# Design review: a nanobody against a Bacillaceae group-specific protein

## The starting interface

The target is a group-specific protein from Bacillaceae, possibly a single domain of it.

Target sequence: MANLKDKFTVQDTKELNKRLNRIFYDVTHANTRKTVGVTELQLLGVIDHLCRVSGMLCDMVEQQLEGHIETFDPHSYIEKKLRTAENGISNFLKVKKINLD

Starting nanobody: QVQLVESGGGLVQAGGSLRLSCVVSGSIGRFYRMGWYRQAPGKQRELVAAISGDGFTVYVDSVKGRFTISKDNAKKTVYLQMNSLKPEDTADYFCNLDGYSGPEENVWGQGTQVTVSS

Modelled complex:
């Protein structure tokens, strides 16, 4: 039976988190520029929150590989950020009048 | 719980320098972003600079080359070194912790006033 340590190293998770942080900060930078339109801001917000979800999951893998979890309430964090992303994409689709039924 | 306390604001002449400090209390974990925002009277709060846990920094164009964000993990403190200050830098400056995995999604300090006279 494969173990998490057989699939990932701590260094792998650090490199993944570094890439996620870059995306997160590029999105944050784009959000501060005045030339970005309203619907683009909605999509950037969705990406922002998915980066936070992905980063927390990556951090949980890293902490598990290190032998213990120190993060206070990772589940609640993920739930809140994912709900925000879901609401953001839903609002974007409403503005664009895109029905996904 | 996490609290942020800013200090270092004040009155300074144009061309001068100030260093803002933001002391973090409580556990902040491993994955976070901190930043400085400012709000002038009658304007929206805007990002000034941000720093990640791994040290990656972002600056708004109007402060690039003049302001430097840095952190001291041992002191749990984030700094904003503001050089070559201009009257348009006058604002209330707020420290922010965002993307943290605690019970609060966003944590703000109470702010510190920076006034730059010509």
């Amino acid at each position: 039976m494969a173990n998490l340590k057989d699939k990932f190293t701590v260094q792998d998770t650090k490199e993944l988190n570094k890439r996620l942080n870059r995306i997160f900060y590029d999105v944050t930078h784009a959000n501060t520029r005045k030339t970005v339109g309203v619907t683009e801001l909605q999509l950037l917000g969705v990406i922002d929150h998915l980066c936070r979800v992905s980063g927390m999951l990556c951090d949980m893998v890293e902490q598990q590989l290190e032998g213990h979890i120190e993060t206070f309430d990772p589940h609640s964090y993920i739930e809140k950020k994912l709900r925000t992303a879901e609401n953001g994409i839903s609002n974007f689709l409403k503005v664009k009048k895109i029905n996904l039924d | 719980q996490v609290q942020l306390v800013e200090s270092g604001g004040g009155l300074v002449q144009a061309g001068g320098s100030l260093r803002l400090s933001c002391v973090v209390s409580g556990s902040i974990g491993r994955f976070y972003r901190m930043g400085w925002y400012r709000q002038a009277p009658g304007k929206q709060r805007e990002l000034v600079a941000a720093i990640s846990g791994d040290g990656f920094t972002v600056y708004v164009d109007s402060v690039k080359g003049r302001f430097t964000i840095s952190k001291d993990n041992a002191k749990k403190t984030v700094y904003l070194q503001m050089n070559s200050l201009k009257p348009e830098d006058t604002a209330d400056y707020f420290c922010n912790l965002d993307g943290y995995s605690g019970p609060e999604e966003n944590v703000w300090g109470q702010g510190t006033q920076v006034t730059v006279s010509s």

Residues are numbered sequentially along each chain, without an antibody numbering scheme. All structures and binding effects here are model predictions, and experiments might show otherwise.

The nanobody sits on a mostly helical surface. Its CDR1 reaches the target's F24, T28 and an acidic patch around D59, while CDR2 lies against target R22, Y25 and H29. CDR3 pairs with target R52 and K81 and packs against F72 and Y77. Mutations always refer to the binder.

## Salt bridges and the Y25 surface

I51L/F56G/D98Y changes two CDR2 residues and one in CDR3. I51 has no stable contact, F56 packs against target R22 and Y25, and D98 forms a salt bridge with target R52. The predicted takeaway is that binding deteriorates. The variant has no reliable pose, but losing an aromatic surface and a charge pair together is a plausible cause.

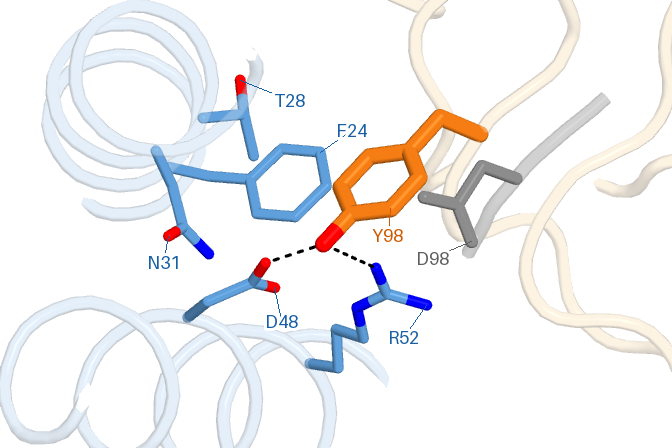
D98Y is shown near target F24, T28, D48 and R52, with the old side chain gray, the new one orange and target residues blue. Only one of the repeated predictions is pictured each time, with dashes for its possible hydrogen bonds; the text counts only contacts that most of the models share.

Y59E replaces a CDR2 tyrosine that makes no lasting contact. Should the binder carry it, affinity is expected to hold about steady. That fits a peripheral position, although the variant's placement is uncertain. The starting design stays.

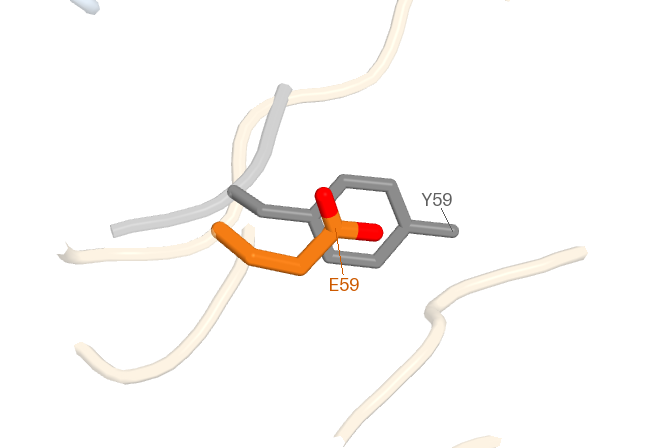
Y59E is shown with no target residue close enough to draw.

R33Y replaces a CDR1 arginine that packs against target F24 and T28, hydrogen-bonds to T28 and lies near the like-charged R52. Built from the starting design, this variant is predicted to be the weaker binder. Its pose is unresolved, but a rigid ring may fit poorly where a long, flexible side chain lies.

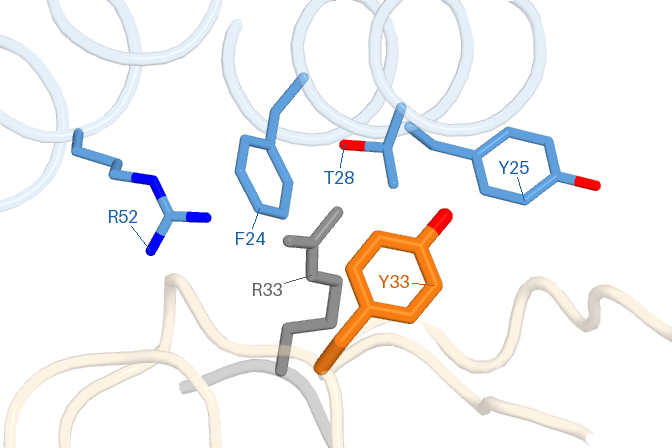
R33Y is shown beside target F24, Y25, T28 and R52.

R30F/F56L/D98T alters F56 and D98 again, along with CDR1's R30, which forms salt bridges with target D59, E62 and E66 and sits near K14. The takeaway from the model is poorer binding. No dependable pose emerges, though removing charge pairs from both CDR1 and CDR3 could account for the loss.

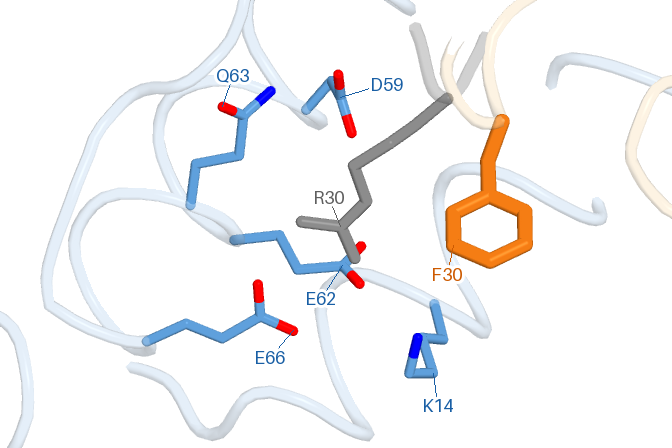
R30F is overlaid on the earlier pose, near target K14, D59, E62, Q63 and E66.

V58A shortens a CDR2 side chain resting on target Y25 and H29. With this mutation, predicted affinity stays about level. The pose is uncertain, but the valine's packing seems to contribute little. The starting design remains the best so far.

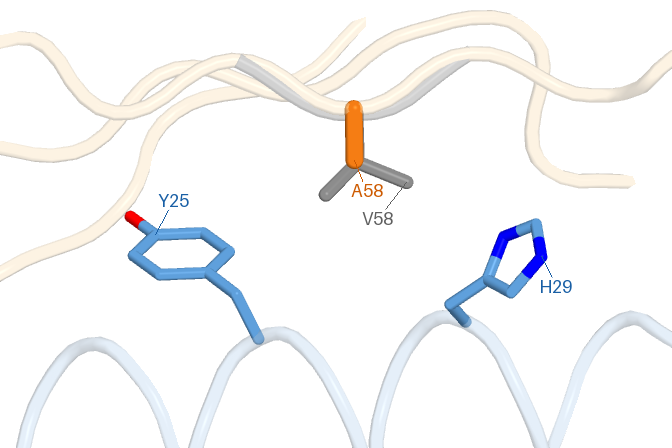
V58A is overlaid on the earlier pose beside target Y25 and H29.

## The loops around target N21

G53S adds a side chain at a CDR2 position with no stable contact. Against the starting design, the variant is modelled as the stronger binder, and it is carried forward. S53 hydrogen-bonds to target N21, as does its neighbor S52. Binder R30 also gains packing on target D59, and V58 on target T28. A small hydroxyl likely suits the asparagine's amide, and replacing glycine may steady the loop.

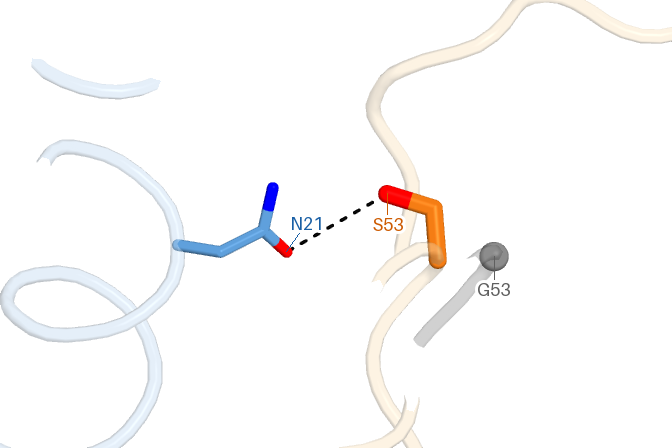
G53S is shown beside target N21.

S52D/D54Q changes the flanking residues, of which S52 hydrogen-bonds to target N21 and D54 packs against it. Here the computed takeaway is that binding declines. The model cannot place the variant confidently, though larger side chains may crowd N21.

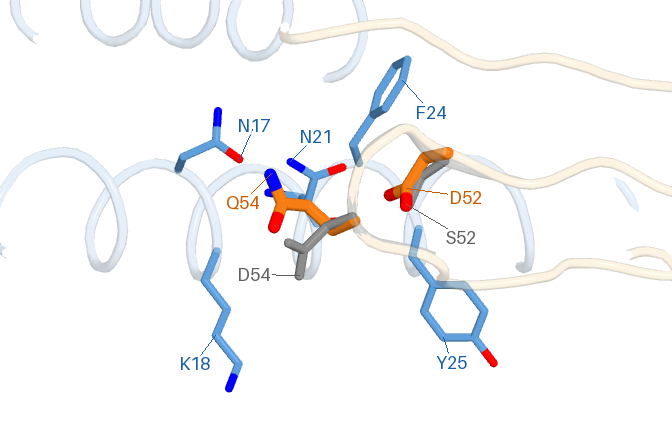
S52D/D54Q is overlaid on the earlier pose, near target N17, K18, N21, F24 and Y25.

Y32E/R33K/P103N spans CDR1 and CDR3. Y32 grazes target F24, and P103 has no lasting contact in this design. Binder R33 retains its F24 and T28 contacts and pairs with target D48. Should the binder carry all three mutations, its affinity is predicted to fall. With no reliable pose, the contacts cannot say which is responsible.

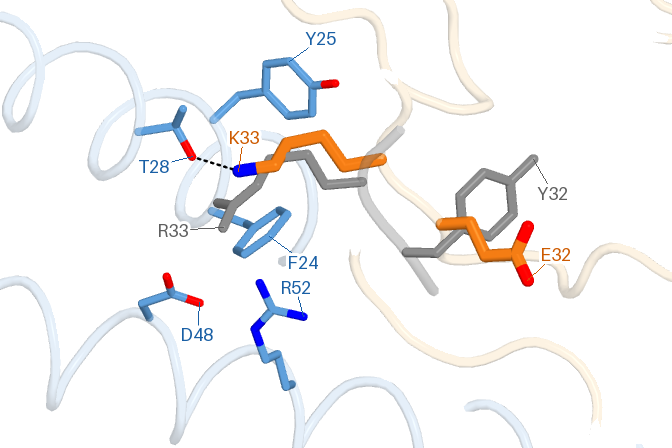
Y32E and R33K are shown near target F24, Y25, T28, D48 and R52.

G29H/S52Q/F56G replaces a CDR1 glycine that brushes target D59, a serine bonded to target N21, and the ring covering target N21, R22 and Y25. Compared with the best design so far, this is the weaker predicted binder. Its pose is unsettled, but disturbing both the hydrogen bond and the aromatic packing is a reasonable explanation.

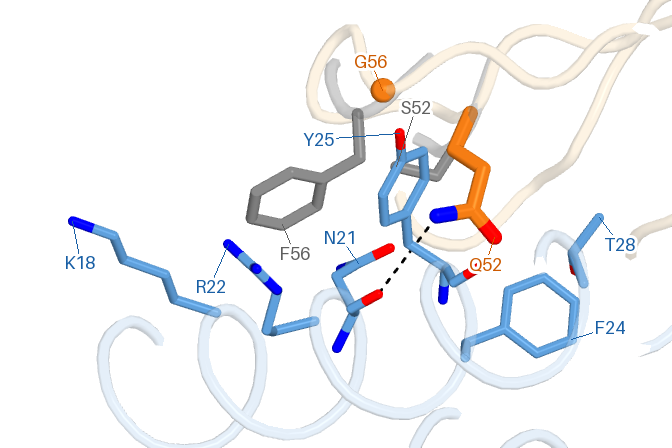
S52Q and F56G are shown near target K18, N21, R22, F24, Y25 and T28.

D54W/Y59A changes D54, which leans on target N21, and Y59, which only skims target T32 and R33. The predicted takeaway is improved binding, and both mutations are kept. W54 spreads over target K14, N17, K18 and N21, hydrogen-bonding to N17 and, through backbone, to N21. A59 makes no stable contact. Binder F56 gains packing on target K18, and T57 a backbone hydrogen bond to target Y25, while F31 leaves target R52 and V58 leaves target T28. The added contacts along this helix probably help, though neither mutation is isolated.

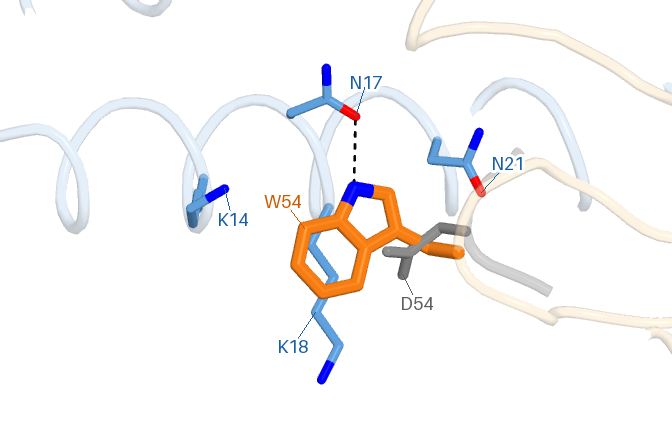
D54W is shown against target K14, N17, K18 and N21.

## CDR1 and its neighboring loops

R33V/F56W/Y100H changes a contact in each loop. Binder R33 engages target F24, T28 and D48, and F56 covers target K18, N21, R22 and Y25. Y100 packs against target M56, T71 and Y77 and hydrogen-bonds to the D73 backbone. With these mutations, affinity is expected to fall sharply. No credible pose remains, perhaps because three well-fitted side chains change shape at once.

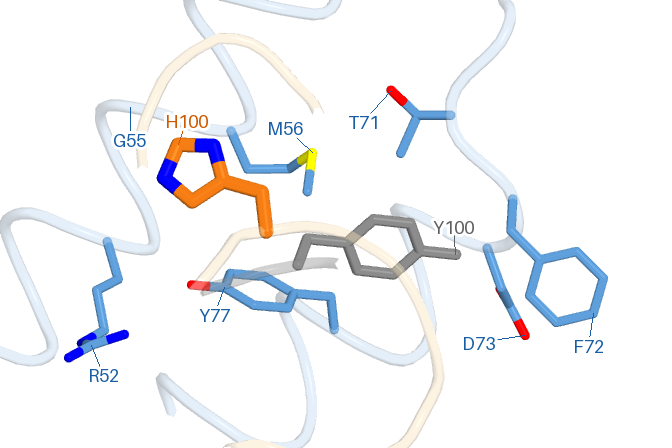
Y100H is shown near target R52, M56, T71, F72, D73 and Y77.

Y32E/R33K revisits the CDR1 pair, with Y32 lightly touching target N21 and F24 and the arginine placed as before. Built from the best design so far, the variant is predicted to be the stronger binder and takes its place. E32 packs against target F24 and R52, hydrogen-bonds to Y77 and makes a backbone hydrogen bond with N21. K33 keeps the F24 and T28 packing but gives up the T28 hydrogen bond and D48 salt bridge. Binder R30 trades its salt bridges with target E62 and E66 for contacts with N17, G55 and M56, and F31 loses packing on target L20.

An acid near target R52 plausibly helps. The same pair fares worse earlier, with P103N and without D54W/Y59A, so its value appears to depend on context.

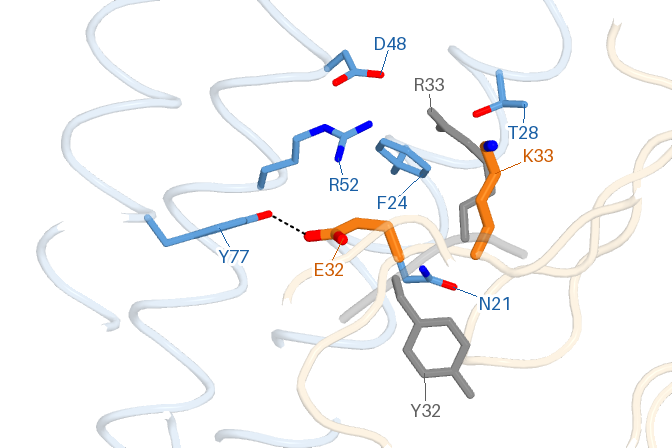
Y32E/R33K is shown near target N21, F24, T28, D48, R52 and Y77.

F31V/W54T/P103N replaces F31, now without stable contact, W54 on the target's K14–N21 stretch, and P103, now against target F72. The takeaway in the model is better binding, and all three are carried forward. V31 has no lasting contact and N103 still rests on F72, while binder K33 lies near the like-charged target R52. T54 covers only target K18 and N21, but adds a hydrogen bond to N21 alongside the backbone one. Polar fit may matter more here than bulk, although the credit cannot be divided.

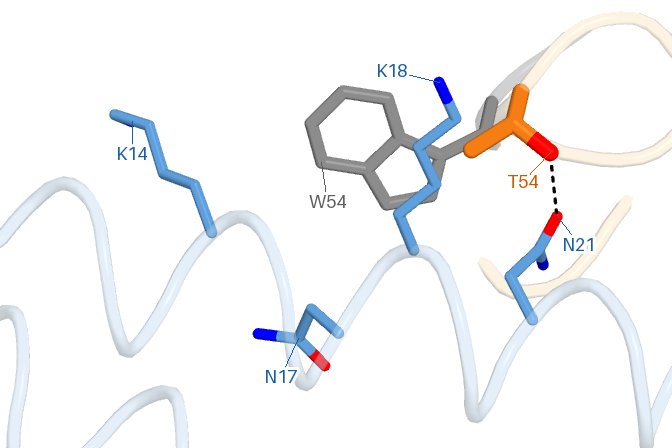
W54T is shown beside target K14, N17, K18 and N21.

In R30Y/V58I, the outgoing arginine pairs with target D59 and hydrogen-bonds to N17 and the G55 backbone, while the valine touches target H29 and T32. Should the binder carry both mutations, predicted affinity falls. Y30 packs against target G55, M56 and D59 and bonds to the M56 backbone, and I58 shifts onto target Y25, T28 and H29. Binder K33 no longer sits near target R52. The extra packing probably cannot repay the lost salt bridge and N17 bond.

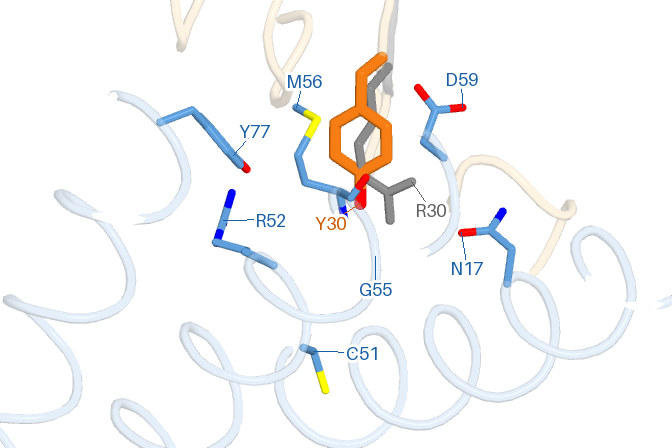
R30Y is shown near target N17, R52, G55, M56, D59 and Y77.

## CDR3 at target R52 and Y77

K33I/D98W replaces the lysine lying on target F24 and T28 and the aspartate paired with target R52. Relative to the best design so far, this is predicted to be a far weaker binder. It has no trustworthy pose, but hydrophobic bulk beside R52, with the salt bridge gone, is a likely liability.

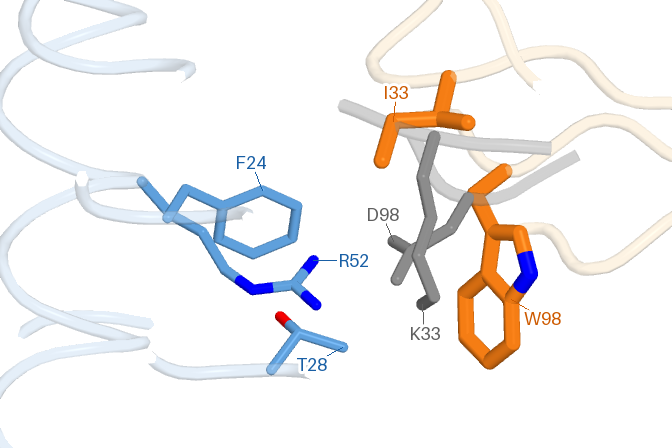
K33I/D98W is shown near target F24, T28 and R52.

G99Y/Y100F changes a glycine that just reaches target Y77 and the tyrosine bonded to the target's D73 backbone amid M56, T71 and Y77. The computed takeaway is a steep loss of binding. The pose is undetermined, but a ring at 99 may crowd the loop, and F100 lacks a hydrogen-bonding hydroxyl.

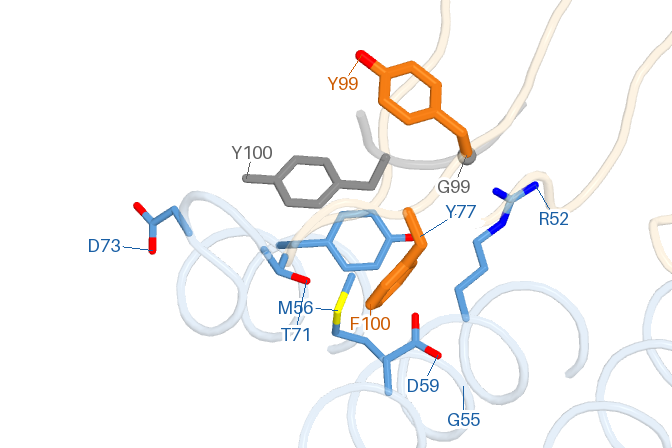
G99Y/Y100F is overlaid on the earlier pose, near target R52, M56, T71, D73 and Y77.

## The whole interface

The best design overall carries F31V/Y32E/R33K/G53S/D54T/Y59A/P103N. It is predicted to bind far better than the start, with a confidently modelled interface.

Final nanobody: QVQLVESGGGLVQAGGSLRLSCVVSGSIGRVEKMGWYRQAPGKQRELVAAISSTGFTVAVDSVKGRFTISKDNAKKTVYLQMNSLKPEDTADYFCNLDGYSGNEENVWGQGTQVTVSS

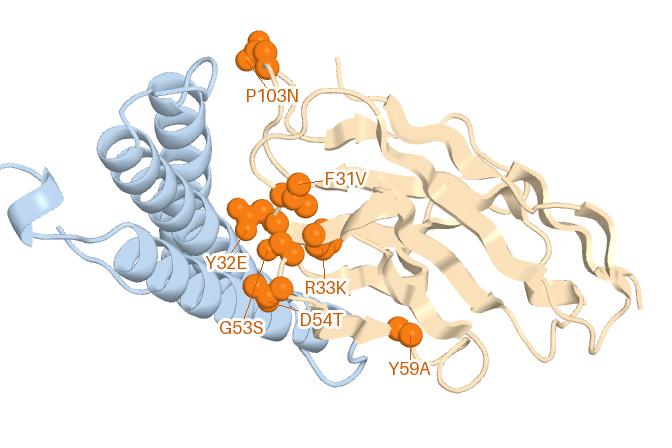
The final complex shows the target in pale blue, the binder in pale orange and the side chains that differ from the start as orange spheres.

The predictions favor small hydroxyl side chains at binder positions 52–54, hydrogen-bonding to target N21. G53S is the only gain traced to a single mutation. They also favor F56 over target R22 and Y25, a long basic residue at 33 along target F24 and T28, and, in this background, E32 beside target R52.

Charge pairing is best preserved between binder R30 and target D59, and between binder D98 and target R52. Binder E105 with target K80 and K81, and framework D61 with target R33, also pair up but are untested. Binder G99 and Y100 appear to suit the surface around target D73 and Y77, while positions 58 and 59 look more tolerant.

The predictions disfavor aromatics at 30, 33, 98 and 99, larger residues at 52, and replacing F56 or Y100. Apart from R33Y, these cautions rest on combined mutations, so they are less certain for any single position.